Tuning a minibinder against a bacterial A/B barrel protein

The surface covered by this binder consisted of a helical stretch of the target, rich in hydrophobic side chains, and parts of the neighbouring beta strands. The target was a bacterial stress-response A/B barrel domain-containing protein, and the binder was a 78-residue minibinder. Every structure and binding outcome described here was computed, not measured.

The target sequence: MIRHTVAFRLKHEVGSAEETSFLADALVLAKIPSVRNFEQLRQTSPKNDFTVGFSMEFDDQAGYDTYNLHPLHVAFVRDRWMPEVADFLEIDYTRL

The starting binder: MKKKNGKYTISIELSPVDPDDPDGEYVLKLEFKNKEYYLDFEVYFDKSDPDFEKKVKETIEDFLWLAEEYNNGDPPSA

Predicted structure:
Amino acid sequence: MIRHTVAFRLKHEVGSAEETSFLADALVLAKIPSVRNFEQLRQTSPKNDFTVGFSMEFDDQAGYDTYNLHPLHVAFVRDRWMPEVADFLEIDYTRL
Amino acid sequence: MKKKNGKYTISIELSPVDPDDPDGEYVLKLEFKNKEYYLDFEVYFDKSDPDFEKKVKETIEDFLWLAEEYNNGDPPSA
């Protein structure tokens, strides 16, 4: 099992219509067959400037690779992620 | 399109899963490698799919776009 997480900040204001639109479109990522337990999260720690998080799980590396190249992921990244995300940090985990 | 960044390799190969069944399943092997990153994908297609050639082409185009972003040192991370 691999847990894929990203913490990020949008160019849009927190609570804006633009943030709502971005998060609504991101739900297409949950439709990718290898994605388990997709969650959109509010980042609340005062120790960083990120505002949003995504979390998802894959059964193995093959599932992660299928997600990475999946047309829905490629389109979302090209059309929404790259133009609208100001900064991000990806942290991926396996179980200890 | 031209890459100005360091050395990298790309390999793209489409072949039948069973060489004795050329009307069956195909595997597209896609590899990108540079100093920092390694991408190694296998994607399967059915030759009987009326959209077979279109789907293979679109997958190659998506892979080449993704490899470019990795080579620029800013891999996408949704």

Three parts of the binder met the target. On its third strand, Phe41 rested against target Asp65 and Leu69. Along its helix, Asp62 touched target Val74, Trp65 lay across target Val74, Val77, Arg78 and Met82, and Glu69 also reached Met82, while binder Leu66 and Tyr70 met target Asn68. In the binder's C-terminal tail, Ser77 hydrogen-bonded to target Glu90, and Ala78 sat against target Phe76 and Trp81. Each variant was made from the best design so far, called the parent, and compared with it. Edits always refer to binder positions.

1. With p.Glu42Gly/p.Asp74Asn, predicted affinity decreased. In the parent, strand residue Glu42 had no lasting contact with the target, and loop residue Asp74 only grazed target Phe88. The variant could not be placed reliably on the target, and this pair alone did not show which edit was responsible.

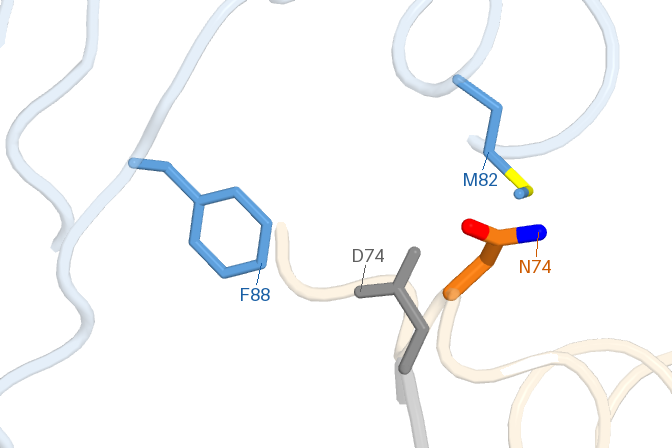
The p.Asp74Asn site is shown with target Met82 and Phe88, with the old side chain in gray, the new one in orange and target residues in blue. In every panel, a dashed line is a polar contact in that particular model; a bond that most other predictions lack is treated as absent in the text.

2. The edit p.Pro75Arg was expected to reduce affinity. Binder Pro75 had brushed target Phe88, and with arginine there, no dependable binding arrangement emerged. Proline restricts the backbone, so this parent may have relied on it to steady the tail.

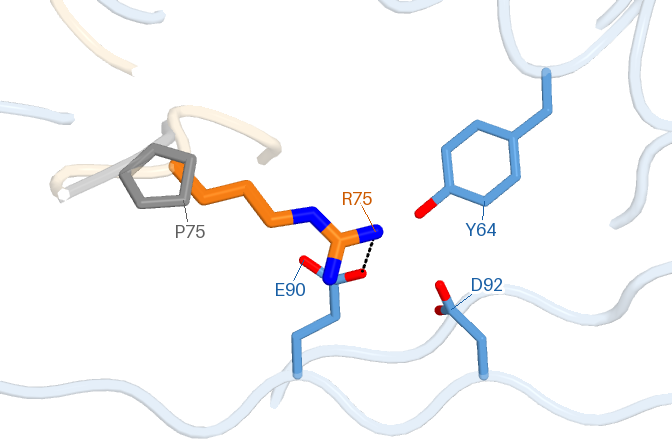
The p.Pro75Arg edit is shown with target Tyr64, Glu90 and Asp92.

3. When p.Glu42Gly was made alone, predicted affinity decreased sharply, and the binder's placement became uncertain. Since Glu42 had no steady partner on the target, a lost side-chain contact did not explain this. Glycine is a poor strand former and may have loosened the strand carrying binder Phe41.

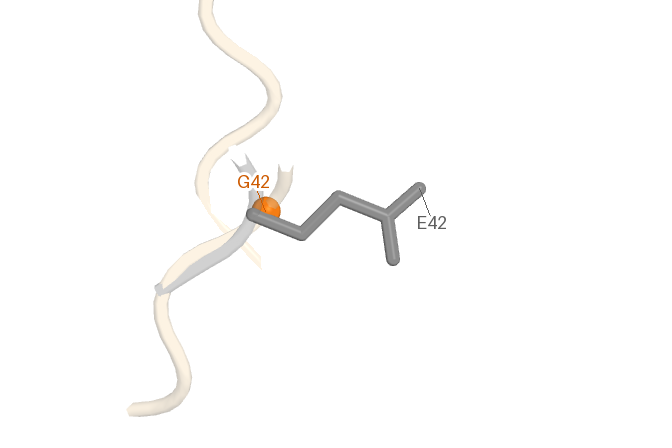
The p.Glu42Gly variant is laid onto the parent's pose, with no target residue near enough to draw.

4. On its own, p.Asp74Asn left predicted affinity essentially unchanged. Binder Asp74's faint contact with target Phe88 disappeared at no evident cost, which pointed to the glycine as the liability in the first variant. The starting design remained the parent.

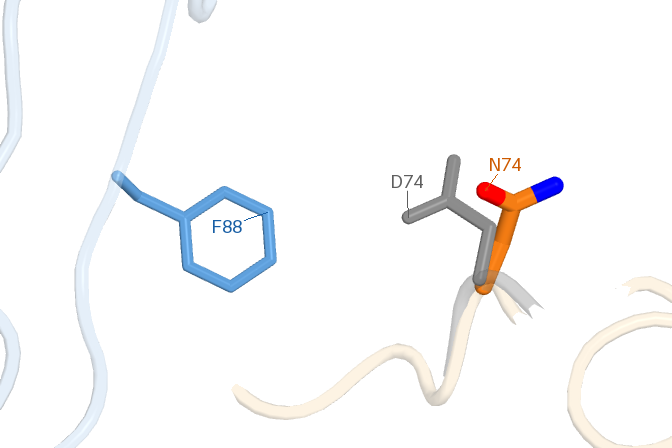
The p.Asp74Asn edit appears beside target Phe88.

5. With p.Ala78Leu at the binder's last residue, the modelled interface deteriorated severely. Alanine had fitted against target Phe76 and Trp81 while its backbone hydrogen-bonded to target His4 and Tyr67. The leucine variant gave no trustworthy complex. Its branched side chain may have suited this pocket poorly, but there were no reliable new contacts to confirm that.

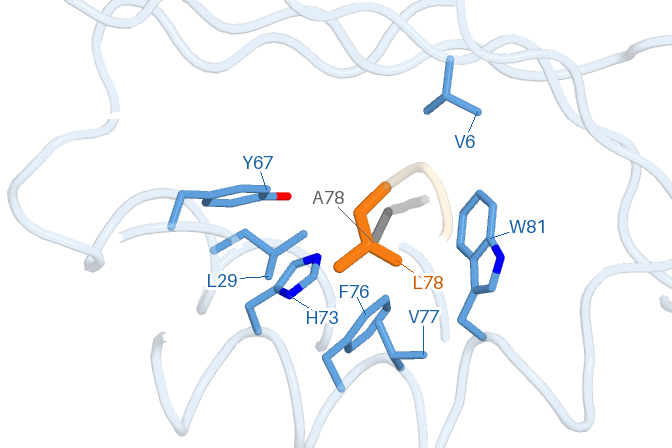
The p.Ala78Leu edit is shown among target residues including Tyr67, Phe76 and Trp81.

6. The helix pair p.Asp62Asn/p.Leu66Met increased predicted affinity and was carried forward. Binder Asn62 kept the contact with target Val74 and added a hydrogen bond to the backbone of target Leu69. An amide can donate to a backbone carbonyl, which a charged aspartate cannot. Binder Met66 lay against target Leu69, whereas leucine had touched target Asn68. Elsewhere, binder Thr59 reached target Leu69, and target Asp65 gained a hydrogen bond with the backbone of binder Glu42 and a contact with binder Val43. Binder Tyr70 lost its bond to target Asn68. The binder seemed to have settled more closely around this part of the target, though neither edit could be credited separately.

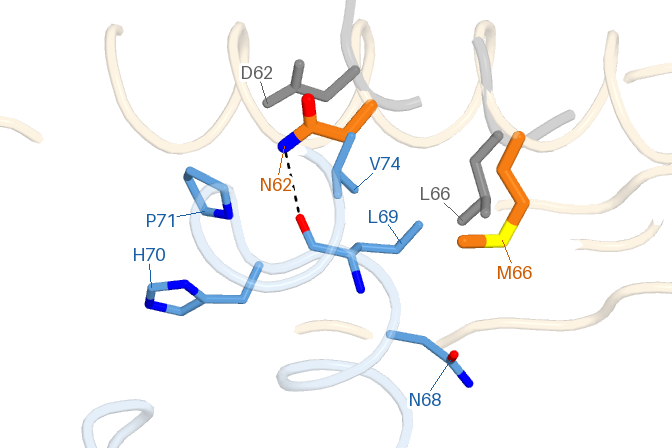
The p.Asp62Asn/p.Leu66Met edits are shown with target Asn68, Leu69, His70, Pro71 and Val74.

7. In this new parent, p.Pro75Arg was expected to enhance affinity, and it was kept. Arginine packed against target Phe88, which proline had only skimmed, and binder Asp74 came into contact with target Met82. Arginine's long chain and flat guanidinium group suit an aromatic neighbour. The same edit had been unfavourable in the starting design, so the revised helix perhaps held the binder well enough for a freer tail to be useful.

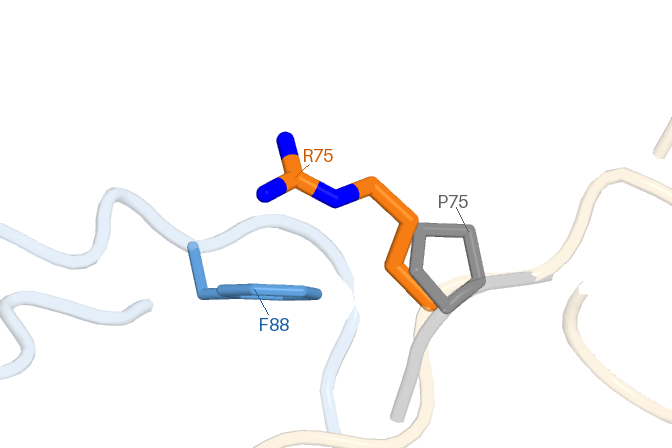
The p.Pro75Arg edit is shown next to target Phe88.

8. Predicted affinity decreased with p.Ser77Pro. Binder Ser77 had touched target Phe88 and formed hydrogen bonds to target Glu90 and, through its backbone, target Trp81. Proline merely leaned on target Val77 and Trp81, and binder Ala78 lost touch with target Phe76. Having neither a hydroxyl nor a backbone NH, proline apparently gave up more in polar bonding than it returned in packing.

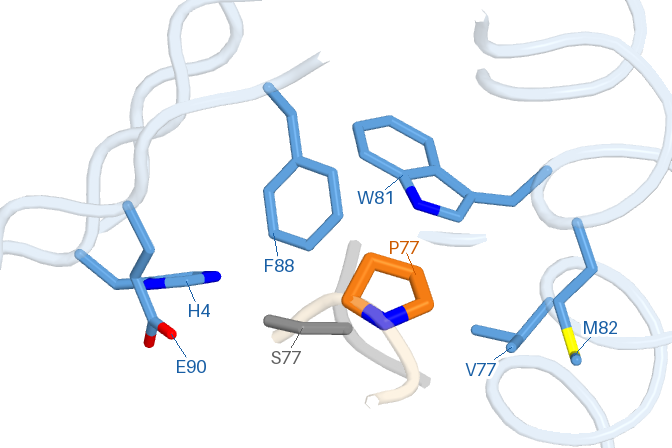
The p.Ser77Pro edit is shown with target residues including Val77, Trp81, Phe88 and Glu90.

9. After p.Ala78Arg, the modelled interface deteriorated. Arginine still hydrogen-bonded to target His4 and Tyr67 and touched target Trp81, and it reached target Phe54 and His73 in place of Phe76. However, binder Ser77 lost its bonds to target Trp81 and Glu90. Placing a charge in a largely aromatic pocket was a plausible cost.

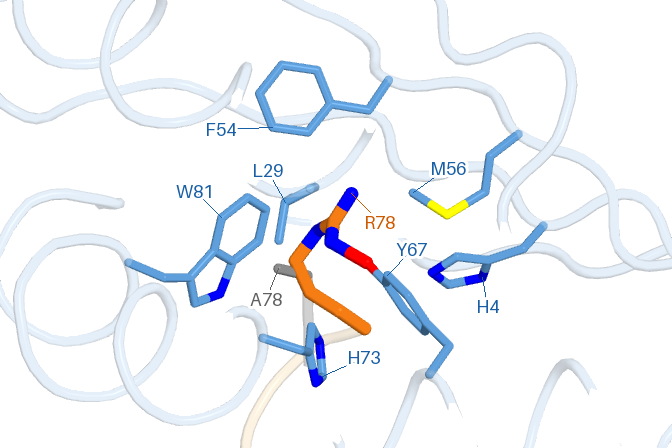
The p.Ala78Arg edit is shown with target residues including His4, Phe54, Tyr67, His73 and Trp81.

10. The combination p.Phe41Asp/p.Phe63Val was expected to reduce affinity greatly. Binder Phe41 had covered target Asp65, Asn68 and Leu69, and binder Phe63 had also pressed on Leu69. Without the two rings, no convincing docked structure was found. Lost hydrophobic cover and a new negative charge near target Asp65 were both likely penalties, but their shares could not be separated.

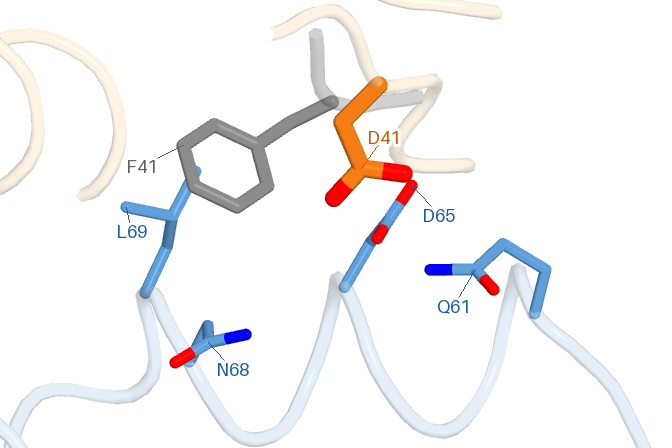
The p.Phe41Asp edit is laid onto the parent's pose, with target Gln61, Asp65, Asn68 and Leu69.

11. The aromatic swap p.Trp65Phe brought a large decrease in predicted affinity. Phenylalanine still met target Val74, Arg78 and Met82 but no longer reached Val77. Binder Met66 also parted from target Leu69, and binder Asp74 from target Met82. The broader indole of tryptophan seemed necessary to span this patch and keep the surrounding contacts seated.

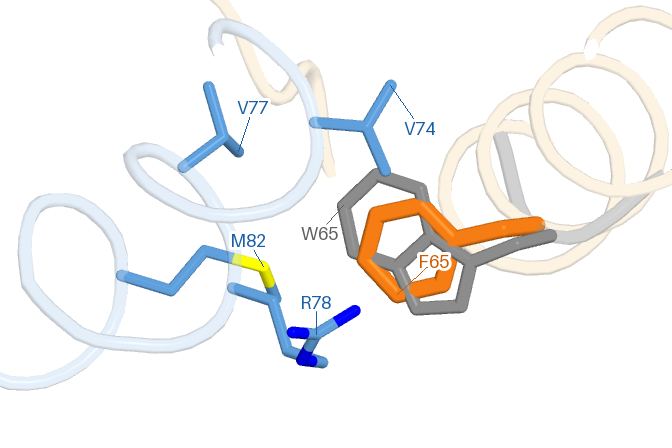
The p.Trp65Phe edit is shown with target Val74, Val77, Arg78 and Met82.

12. With p.Glu69Trp, the modelled interface deteriorated markedly. Glutamate had touched only target Met82, while the new tryptophan also reached target Val77 and Arg78. Binder Trp65 already used that surface, and it lost its own contact with Met82. The two large rings probably competed for one patch.

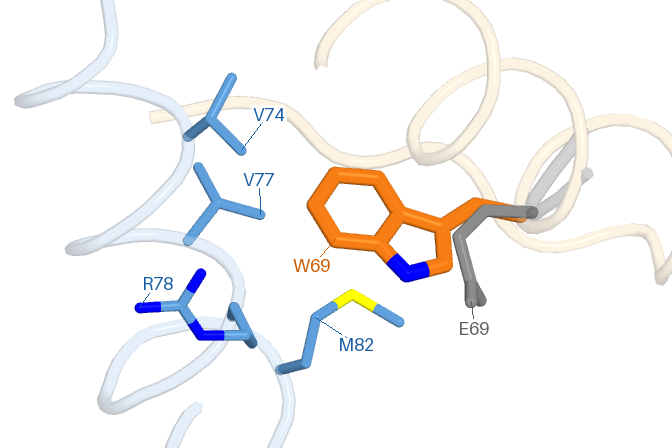
The p.Glu69Trp edit appears with target Val74, Val77, Arg78 and Met82.

13. Made in the current parent, p.Asp74Asn increased predicted affinity, and this variant became the new parent. Both aspartate and asparagine rested on target Met82, so the contacts did not explain the gain. A neutral amide may be easier to hold against methionine than a carboxylate. That would also fit the edit's lack of effect in the starting design, where this contact was absent.

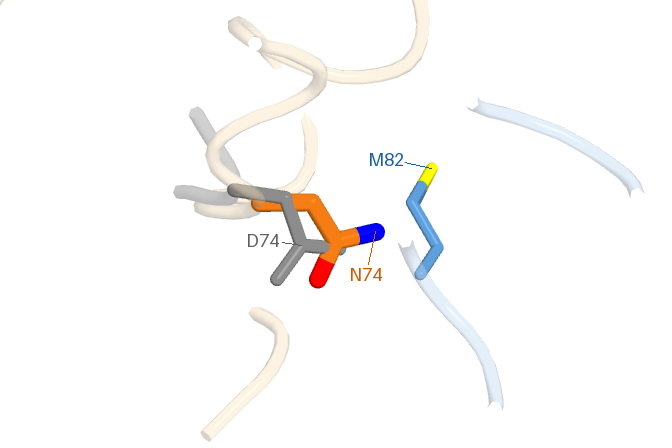
The p.Asp74Asn edit is shown beside target Met82.

14. Predicted affinity held about level with p.Ala78Phe, and alanine was retained. The ring kept target Phe76 and Trp81 and added target Val6, Leu29, Phe54, His73, Val77 and Phe88. The backbone bond to target His4 survived, while that to Tyr67 shifted to His73. Binder Ser77, however, lost its bonds to target Trp81 and Glu90, which may have cancelled the extra packing. The pocket evidently had room, so bulk alone could not explain the leucine and arginine results.

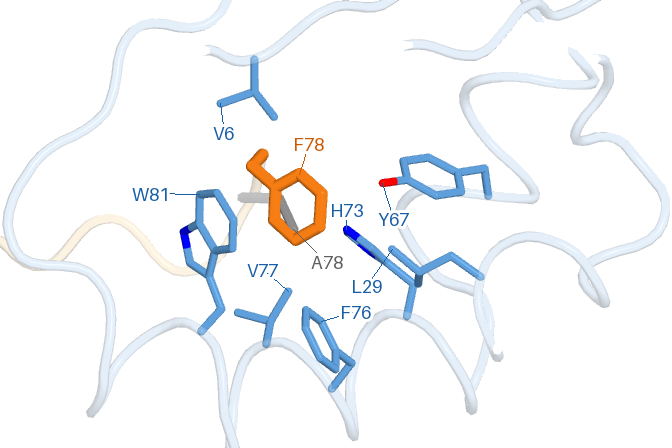
The p.Ala78Phe edit is shown among target Val6, Leu29, Tyr67, His73, Phe76, Val77 and Trp81.

15. For p.Asn62Met/p.Trp65Phe, predicted affinity decreased steeply. Binder Met62 touched target Leu69, Pro71 and Val74 but lacked asparagine's hydrogen bond to the target backbone. Binder Phe65 kept only target Val74 and Arg78, and binder Met66 lost target Leu69. Because p.Trp65Phe had already been very costly alone, methionine's contribution remained unclear.

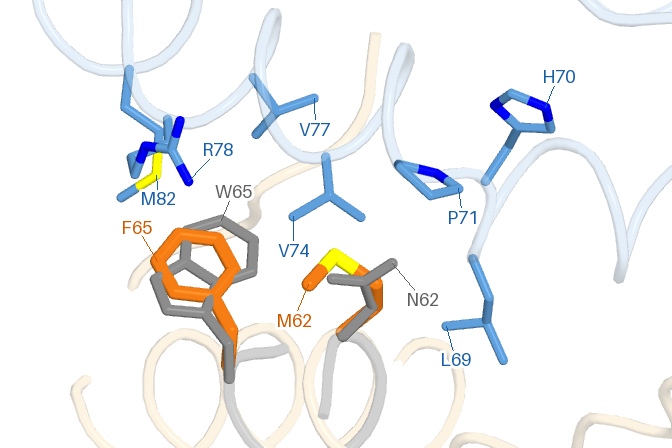
The p.Asn62Met/p.Trp65Phe edits are shown with target residues including Leu69, Pro71, Val74 and Arg78.

16. The single edit p.Asn62Phe was expected to reduce affinity substantially. The ring lay against target Leu69, Pro71 and Val74, but the hydrogen bond to the Leu69 backbone vanished, as did binder Phe63's contact with that residue. This suggested that hydrophobic bulk could not stand in for a compact hydrogen-bond donor here.

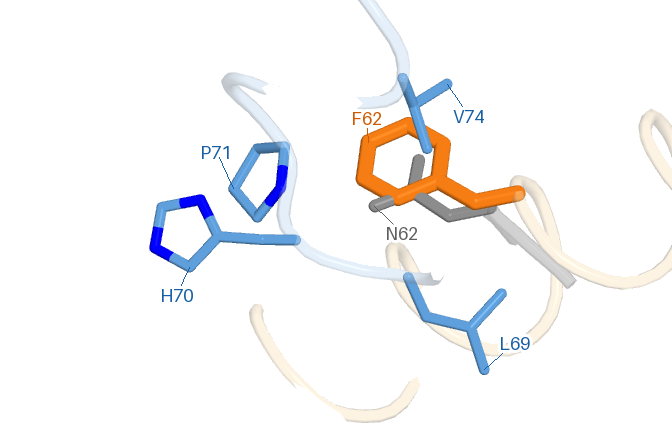
The p.Asn62Phe edit is shown with target Leu69, His70, Pro71 and Val74.

17. The modelled interface deteriorated with p.Phe52Lys/p.Trp65Tyr. Binder position 52 had no persistent target contact before or after. Tyrosine kept target Val74 and Arg78 but gave up Val77 and Met82, while binder Met66 and Glu69 lost target Leu69 and Met82, respectively. The resemblance to the phenylalanine variants implicated the smaller ring, although an effect of lysine on the binder's fold could not be excluded.

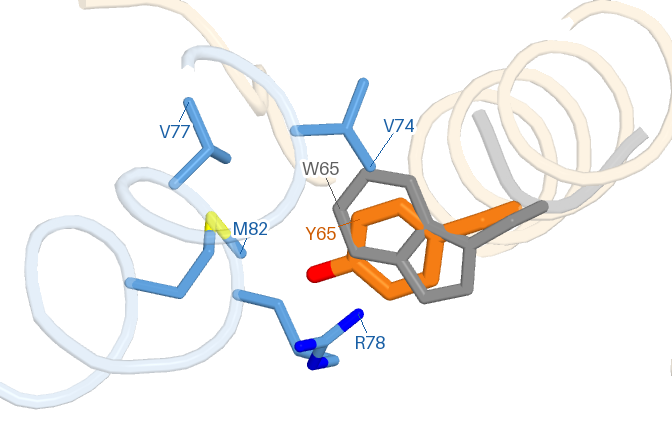
The p.Trp65Tyr edit is shown with target Val74, Val77, Arg78 and Met82.

18. With p.Asn62Ser, predicted affinity stayed much the same, and the parent kept asparagine. Serine preserved the hydrogen bond to the backbone of target Leu69 and packed against that residue instead of Val74. Binder Glu58 gained target Pro71, while binder Glu69 and Arg75 slipped off target Met82 and Phe88, respectively. Set beside phenylalanine, serine supported the idea that this position needed a small donor.

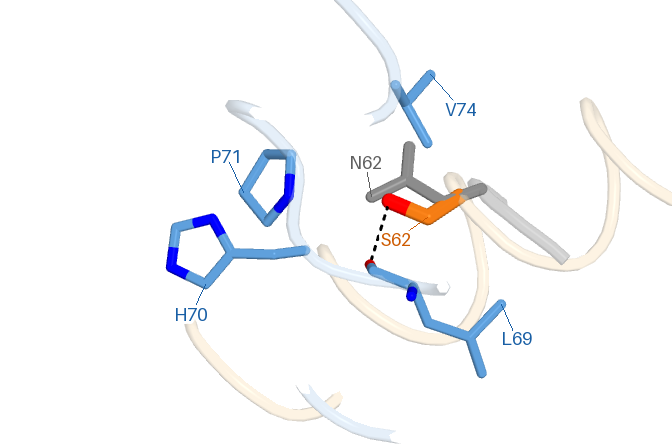
The p.Asn62Ser edit appears with target Leu69, His70, Pro71 and Val74.

19. The edit p.Trp65Ser greatly decreased predicted affinity. Where tryptophan had bridged target Val74, Val77, Arg78 and Met82, serine made no stable contact. Binder Glu69 also lost target Met82, and binder Arg75 lost target Phe88. So short and polar a side chain presumably left the patch uncovered.

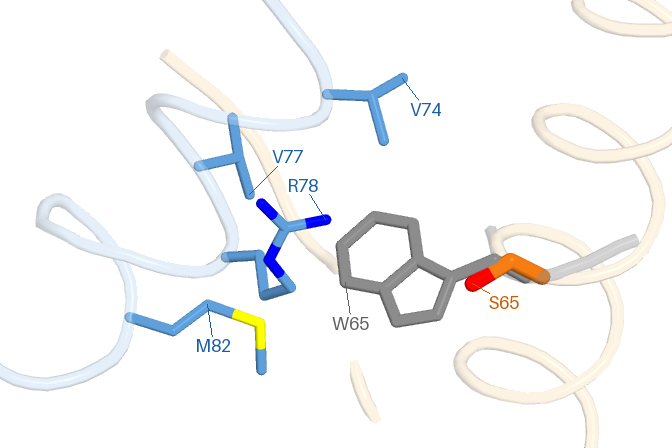
The p.Trp65Ser edit is shown with target Val74, Val77, Arg78 and Met82.

The best design overall was variant 13, which carried p.Asp62Asn/p.Leu66Met/p.Asp74Asn/p.Pro75Arg. Its predicted affinity was far above that of the start, and its interface was modelled with confidence.

Its sequence: MKKKNGKYTISIELSPVDPDDPDGEYVLKLEFKNKEYYLDFEVYFDKSDPDFEKKVKETIENFLWMAEEYNNGNRPSA

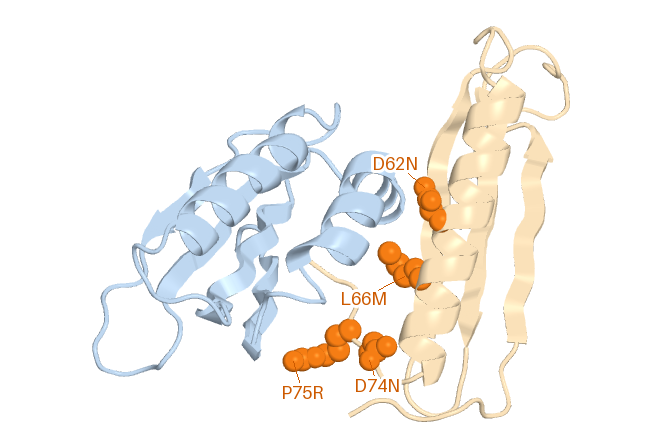
The whole final complex is shown with the target in pale blue, the binder in pale orange and the side chains that differ from the start as orange spheres.

So what did this target want from a binder? Around target Leu69, the predictions favoured hydrophobic cover, supplied by binder Phe41, Phe63 and Met66, alongside a strand whose backbone bonded to target Asp65. At binder position 62 they favoured a small donor, asparagine or serine, for the Leu69 backbone. At position 65 they favoured tryptophan, the only residue tried there that spanned target Val74, Val77, Arg78 and Met82.

Once the helix edits were in place, the preferred tail had a neutral Asn74 against target Met82 and an Arg75 against target Phe88, with the arginine also forming a salt bridge to target Asp87 in the final model. Binder Ser77 supplied hydrogen bonds to target Trp81 and Glu90, and alanine sufficed in the terminal pocket, where phenylalanine did about as well. On the binder, the predictions argued against glycine at 42, replacing the rings at 41 and 63 together, phenylalanine at 62, smaller residues at 65, a second tryptophan at 69, proline at 77, and leucine or arginine at 78. Added packing brought no predicted gain when it came at the expense of the hydrogen bonds at 62 and 77 or the fit of Trp65.